The target was a glyoxalase/fosfomycin resistance/dioxygenase domain-containing protein from Burkholderiales.

Target sequence: MQISEIILRTSRFDALKDWYQVFFGGLRPSLETGTGGRLKSVPHIERLCFLRIHAAFPYTQVLGIFEVPGADVAPRMQAGLDHMQFRERSLADLFVRYAMLKDQGVTPTHCFNHGPSSSFYYRDPDGNTVELSAVNFATEQEYMAFFGSDGFRQNVEGHPIDPEQFIAQRTAADALPTPAAVEMP

Starting minibinder: MTPEELSKKVLILLSQVSEQVDLVENSRNPENIDAFIKYLEELIEEYKDIDPELSKLFKKTKERIKKLQ

The predicted pose of the binder on its target:
Amino acid sequence: MQISEIILRTSRFDALKDWYQVFFGGLRPSLETGTGGRLKSVPHIERLCFLRIHAAFPYTQVLGIFEVPGADVAPRMQAGLDHMQFRERSLADLFVRYAMLKDQGVTPTHCFNHGPSSSFYYRDPDGNTVELSAVNFATEQEYMAFFGSDGFRQNVEGHPIDPEQFIAQRTAADALPTPAAVEMP
Amino acid sequence: MTPEELSKKVLILLSQVSEQVDLVENSRNPENIDAFIKYLEELIEEYKDIDPELSKLFKKTKERIKKLQ
């Protein structure tokens, strides 16, 4: 099974929609309400849209945004969704997304190298935590082998990173003519 | 049908139509495009008096999908 749909409620519809369209690389909504007013059959929702993240039968993945009057930022300690994580295919794709988001004024709140994977953490206009991640290895074999390493066993949590320094380090390692088997951070 | 029951039905329908847009635009299968356009025409007629804005939404969706033909 896969997650097919996540729906966010908001009072900040334009801000939230614009932020996620940028975050997903300029997605056009699959379906959105027009400017002609709310749907009479759904009177508790002012506006809505669905942002397609992935579509290949039988799997579709959509982030929906519903404008509900009076919806507000949930307190951090309230029961609910703690965060969402989206994974890029590779560190290279993560770095491309980071650069594109930075050019649009969207920057992480903090970044972390967990050892097997690295994560850039963002915050949306409603204060939700949105995690963007990639595995630190090119192959599943290398990834699985790392879990048996002394480096992982001694530090299962990982460490904070500066994204610019991390990108520079990983890009420089890939450019070297010798094997790219660099030390994990 | 109660207003709450109609609302639940319409939200399910919007989710389903959104998914069909996603699948049809990805696959570009002509038979599925034609079938989806026919389905949208039925929805336009069904909702024209119940929720004219919803019917307009399906009309816009139909025009978008026709561009794939």
């Amino acid at each position: 099974m896969q997650i097919s749909e996540i729906i966010l409620r908001t009072s900040r519809f334009d801000a939230l929609k614009d932020w996620y369209q940028v975050f997903f690389g300029g997605l056009r909504p699959s379906l959105e309400t027009g400017t002609g007013g709310r749907l009479k059959s759904v009177p508790h929702i002012e506006r809505l849209c669905f942002l397609r993240i992935h579509a290949a039968f039988p799997y579709t993945q959509v982030l929906g945004i519903f404008e509900v009057p009076g919806a507000d930022v949930a307190p951090r300690m309230q029961a609910g969704l703690d965060h969402m994580q989206f994974r890029e295919r590779s560190l290279a794709d993560l770095f491309v997304r980071y650069a594109m988001l930075k050019d649009q004024g969207v920057t992480p709140t903090h970044c972390f190298n967990h050892g097997p994977s690295s994560s850039f953490y963002y915050r949306d206009p409603d204060g939700n935590t949105v995690e963007l991640s990639a595995v630190n290895f090119a192959t599943e074999q290398e990834y699985m082998a790392f879990f048996g390493s002394d480096g992982f066993r001694q530090n299962v949590e990982g460490h904070p990173i500066d994204p610019e320094q991390f990108i520079a380090q990983r890009t420089a390692a890939d450019a070297l003519p010798t094997p790219a088997a660099v030390e994990m951070p | 049908m109660t207003p709450e029951e109609l609302s639940k039905k319409v939200l399910i329908l919007l989710s389903q139509v959104s998914e069909q847009v996603d699948l049809v635009e990805n696959s570009r299968n002509p038979e599925n495009i034609d079938a989806f356009i026919k389905y949208l025409e039925e929805l336009i007629e069904e909702y024209k008096d119940i929720d004219p804005e919803l019917s307009k939404l399906f009309k816009k969706t139909k025009e978008r999908i026709k561009k794939l033909q």

Binding was never measured; all structures and outcomes here came from computational prediction.

The first mutant carried p.Val17Phe in the binder's first helix, where valine only grazed target Leu31. The swap was predicted to impair binding, and the starting design remained the running best. Phenylalanine did pack against Leu31, but binder Arg64 lost its hydrogen bond to the backbone of target Ser30, so the ring may have crowded its neighbors.

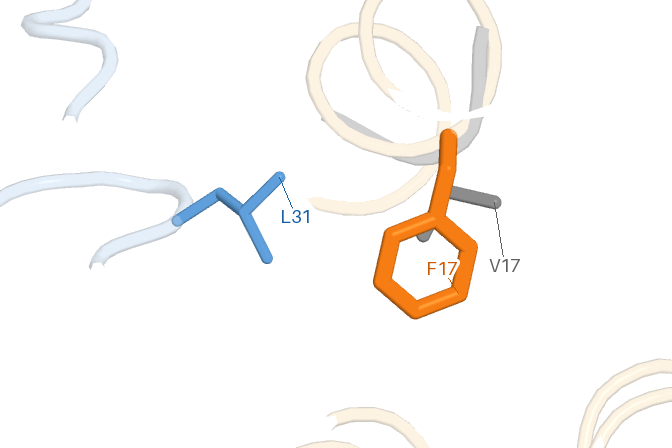
The p.Val17Phe swap beside target Leu31, with the old side chain in gray, the new one in orange and target residues in blue. Dashes in these pictures mark polar contacts in a single prediction; a bond that most other predictions lack is treated as absent in the text.

The swap p.Asp51Tyr changed a binder loop residue that lay against target Leu39, Lys40 and Ser41, hydrogen bonding to the Lys40 and Ser41 backbone and the Ser41 side chain. This mutant was far inferior by the score. Tyrosine kept only the packing on Ser41. Binder Ser18 gained a hydrogen bond to target Ser30, while binder Arg64 lost its own. A compact carboxylate can accept several hydrogen bonds from a loop, which a bulky ring probably could not reproduce.

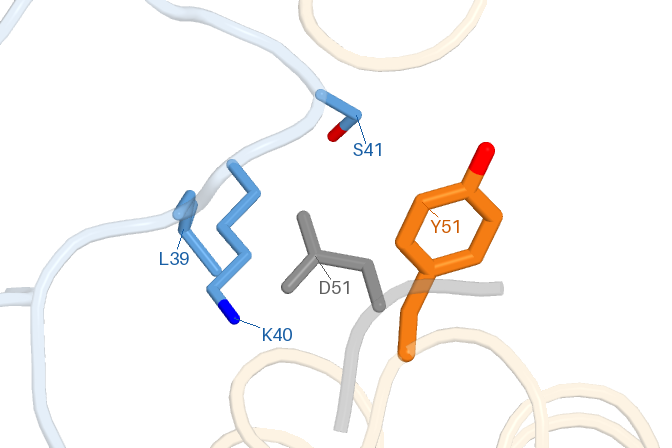
Target Leu39, Lys40 and Ser41 around p.Asp51Tyr.

In the binder's third helix, p.Thr61Ile replaced a threonine at the edge of contact with target Leu31. It was predicted to improve binding and became the running best. Isoleucine packed against Leu31, although a backbone hydrogen bond between binder Asp22 and target Arg52 disappeared. Trading a hydroxyl for a longer hydrocarbon branch likely suited the nonpolar leucine.

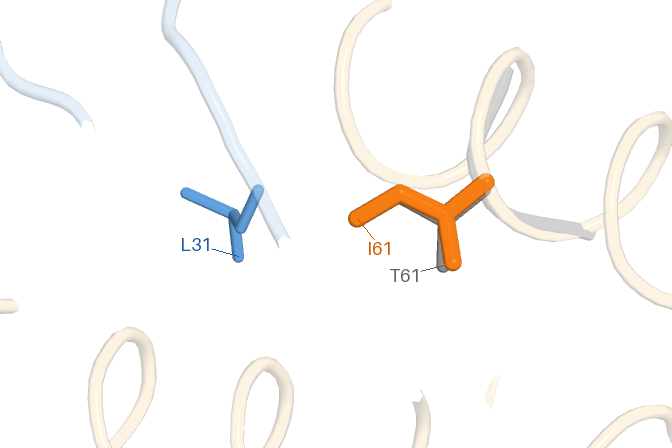
The p.Thr61Ile swap next to target Leu31.

Next came p.Ser7Glu, at a first-helix serine that brushed target Ser41, Val42 and His44. The score was essentially unchanged, and the swap was not kept. Glutamate packed on target Val42, Pro43 and His44 and hydrogen bonded to the His44 backbone and side chain, while binder Val10 lost contact with target Ser41. That loss, or the cost of stripping water from a carboxylate, may have offset the gains.

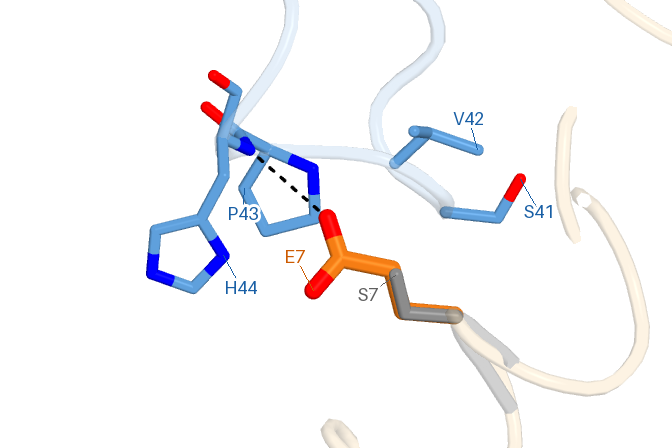
Target Ser41, Val42, Pro43 and His44 around p.Ser7Glu.

The p.Arg64Gln mutant removed a third-helix arginine that packed on target Arg28 and hydrogen bonded to the backbone of target Pro29, close to the like charges of target Arg28 and Arg52. Predicted binding was impaired. Glutamine made no stable target contact, though binder Ser18 gained a hydrogen bond to target Ser30 and the backbone bond between binder Asp22 and target Arg52 returned. Arginine's contacts were apparently worth more than any relief from repulsion.

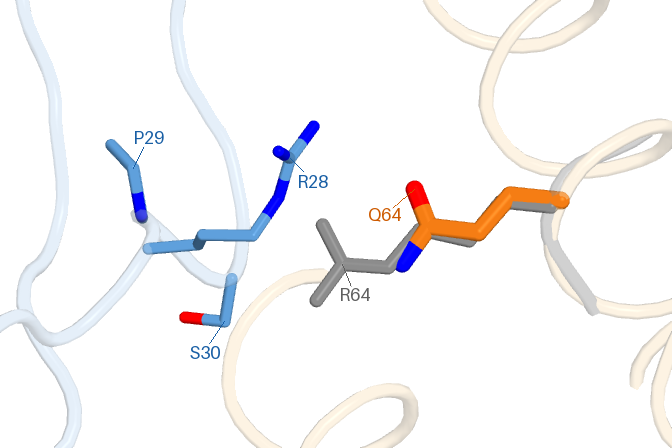
The p.Arg64Gln swap with target Arg28, Pro29 and Ser30.

With p.Glu53Asp, a third-helix side chain resting on target Gly36 was shortened by one carbon. The mutant and the running best were about level by the score, so glutamate stayed. Aspartate only skimmed target Arg38 and Leu39, suggesting that the Gly36 contact contributed little.

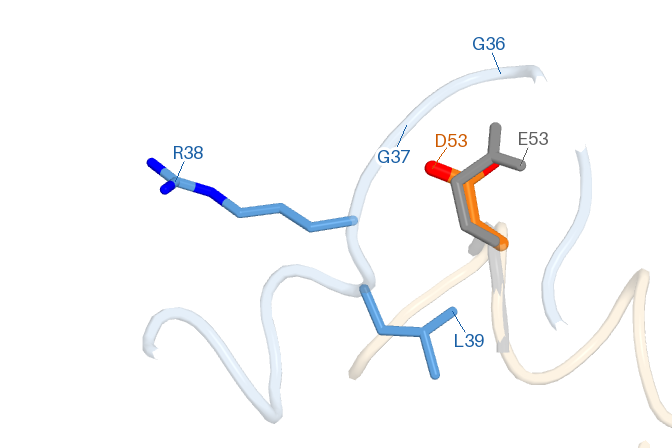
The target loop from Gly36 to Leu39 beside p.Glu53Asp.

The swap p.Asp22Asn neutralized a first-helix residue that hydrogen bonded to target Ser30 and formed both a packing contact and a salt bridge with target Arg52. It made little difference to predicted binding and was not adopted. Asparagine still packed on Arg52 and hydrogen bonded to it, perhaps compensating for the lost interactions.

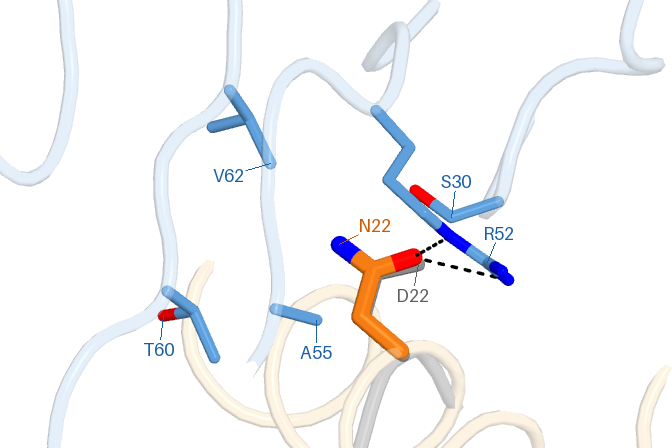
The p.Asp22Asn swap near target Ser30 and Arg52.

Binder Arg64, with its packing on target Arg28 and its bond to the target Pro29 backbone, was changed again in p.Arg64Lys. By the score, lysine was inferior. It lost both contacts and hydrogen bonded to the backbone of target Ser30 instead. Taken with the glutamine mutant, this suggested that arginine's reach and flat guanidinium group mattered more than charge alone.

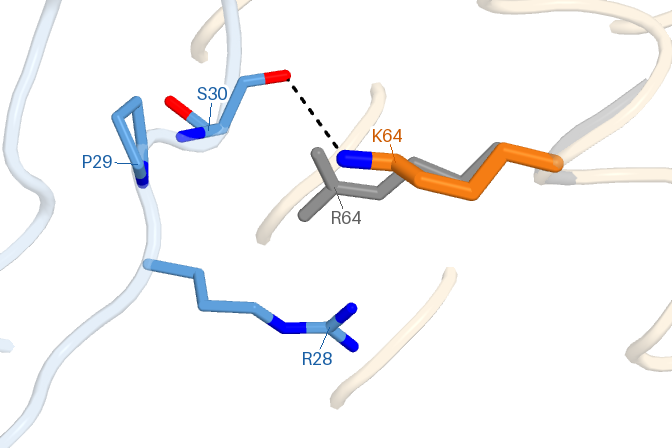
Target Arg28, Pro29 and Ser30 around p.Arg64Lys.

The p.Leu57Phe mutant enlarged a third-helix residue packed against target Leu31 and Thr33. The swap was predicted to impair binding severely. The ring kept both contacts and added target Glu32, but binder Leu14 came away from target Leu31, and binder Glu53 from target Gly36. The extra bulk probably disturbed the fit of the helices around Leu31.

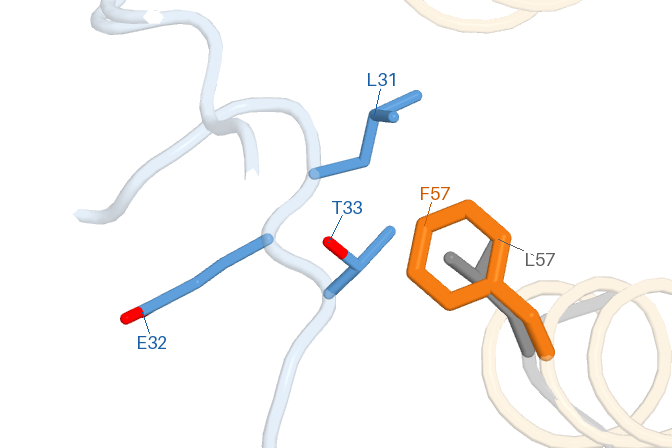
The p.Leu57Phe swap against target Leu31, Glu32 and Thr33.

In the first helix, p.Leu11Phe altered the binder residue seated on target Val42, Ile45 and Phe66. The result was inferior by the score. Phenylalanine touched the same residues, while binder Leu14 lost target Leu48 and binder Glu53 lost target Gly36. Leucine seemed to fill this hydrophobic patch already, so the ring may have nudged the binder out of place.

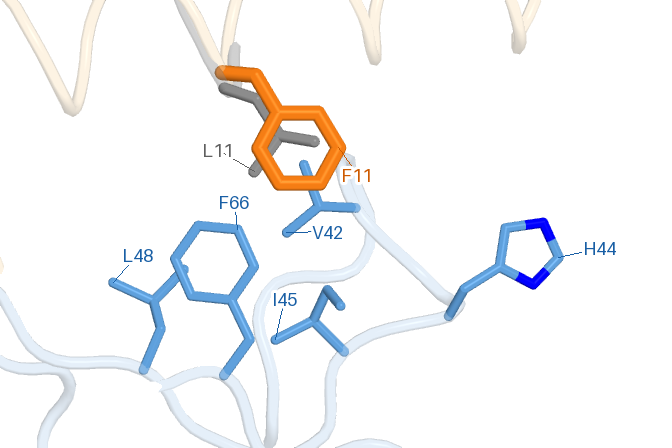
Target Val42, Ile45, Leu48 and Phe66 around p.Leu11Phe.

The swap p.Glu53Ala cut the binder glutamate lying on target Gly36 down to a methyl group. Predicted binding hardly moved, and the running best stood. Like aspartate, alanine made only glancing contact with target Arg38 and Leu39. Neither length nor charge appeared important here.

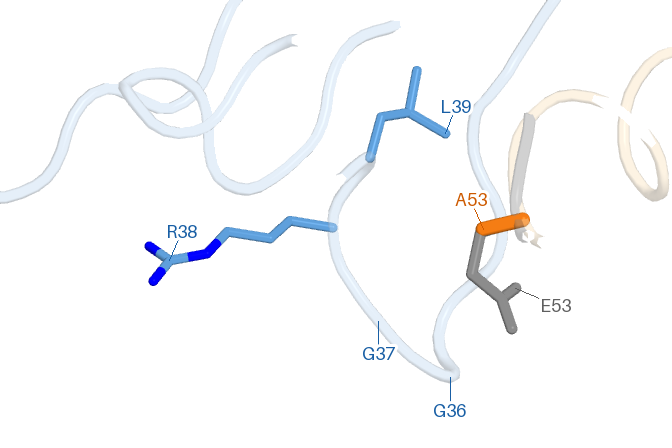
The p.Glu53Ala swap beside target Gly36 to Leu39.

Binder Glu19, which packed on and hydrogen bonded to target Thr60 from the first helix, was replaced in p.Glu19Tyr. Tyrosine was predicted to impair binding. It merely brushed target Arg52 and Tyr59. Binder Leu23 left target Phe57 and Thr60 for Tyr59, and binder Asn26 gained packing and a hydrogen bond there. These new contacts apparently did not repay the lost hold on Thr60.

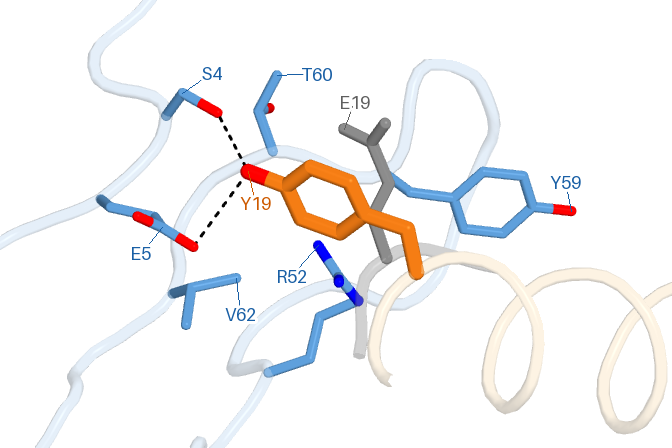
The p.Glu19Tyr swap with target Arg52, Tyr59 and Thr60.

The p.Asn26Leu mutant changed a first-helix asparagine that lay on target Ala55 and hydrogen bonded to its backbone. It was greatly inferior by the score. The model could not place this binder reliably, so no new contacts could be assigned. Leucine's side chain cannot form hydrogen bonds, which was a plausible but unconfirmed cause.

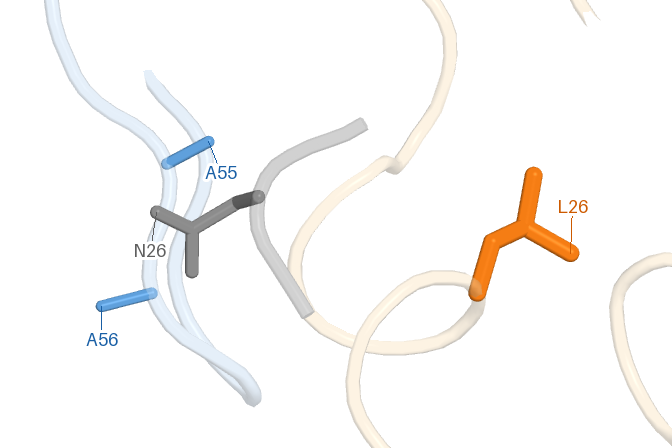
The p.Asn26Leu mutant overlaid on the earlier design's pose, near target Ala55 and Ala56.

Another first-helix swap, p.Ser15Arg, replaced a serine that hydrogen bonded to target Glu5. Predicted binding improved, and this mutant, which retained Ile61, became the running best. Arginine formed a salt bridge with Glu5, packed on target Glu5, Phe50 and Val62, and hydrogen bonded to target Thr60 and to the backbone and side chain of target Ser4. Its long stem and charged tip likely suited a site that mixed nonpolar surface with an acid and hydroxyl groups.

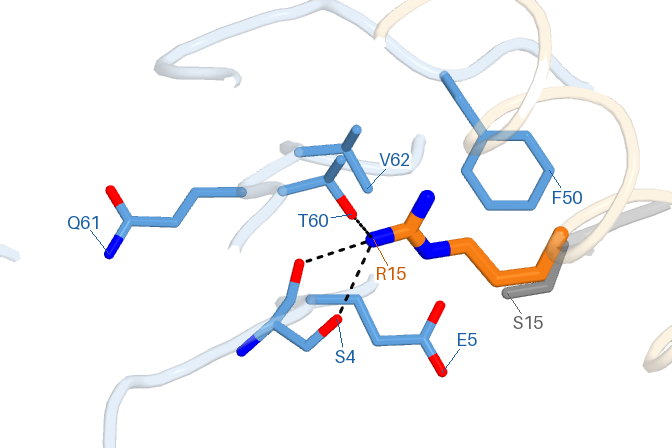
Target Ser4, Glu5, Phe50, Thr60 and Val62 around p.Ser15Arg.

On that background, p.Glu19Gln turned the binder carboxylate bonded to target Thr60 into an amide. The mutant proved inferior by the score and was dropped. Glutamine made only marginal contact with target Ser4 and Thr60, and binder Arg15 lost its hydrogen bonds to both. As with tyrosine, the hold on Thr60 was lost; here glutamate's charge may also have helped position Arg15.

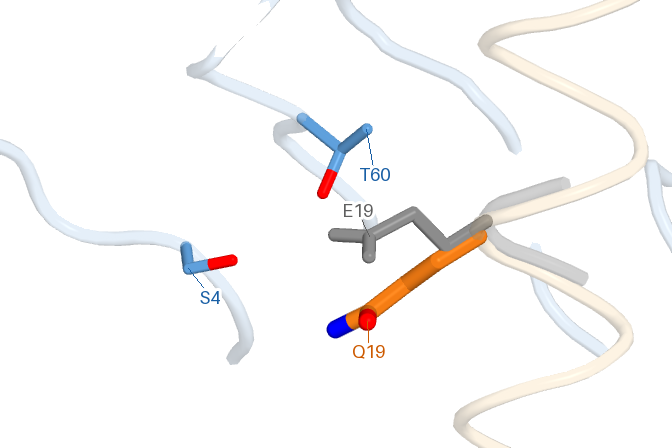
The p.Glu19Gln swap near target Ser4 and Thr60.

The best design overall combined p.Thr61Ile and p.Ser15Arg. It was far superior to the start by the score, and its interface was predicted with confidence.

Final minibinder: MTPEELSKKVLILLRQVSEQVDLVENSRNPENIDAFIKYLEELIEEYKDIDPELSKLFKKIKERIKKLQ

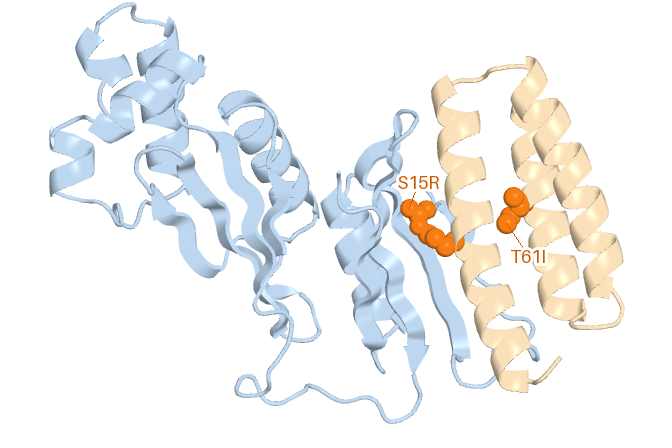
The final complex, with the target in pale blue, the binder in pale orange and the side chains that differ from the start as orange spheres.

Against this target, the predictions favored aliphatic side chains on the hydrophobic patches: binder Val17, Leu57 and Ile61 around target Leu31, and binder Leu11 on target Val42, Ile45 and Phe66. Among polar residues they favored binder Arg15 at target Glu5, Glu19 at target Thr60, Asn26 at the target Ala55 backbone, Asp51 at the target Lys40–Ser41 loop, and Arg64 at target Arg28 and Pro29. Binder positions 7, 22 and 53 tolerated the swaps tried without gaining from them. The changes to avoid were aromatic rings at binder positions 11, 17, 19, 51 and 57, leucine at 26, and even conservative replacements of Glu19 or Arg64.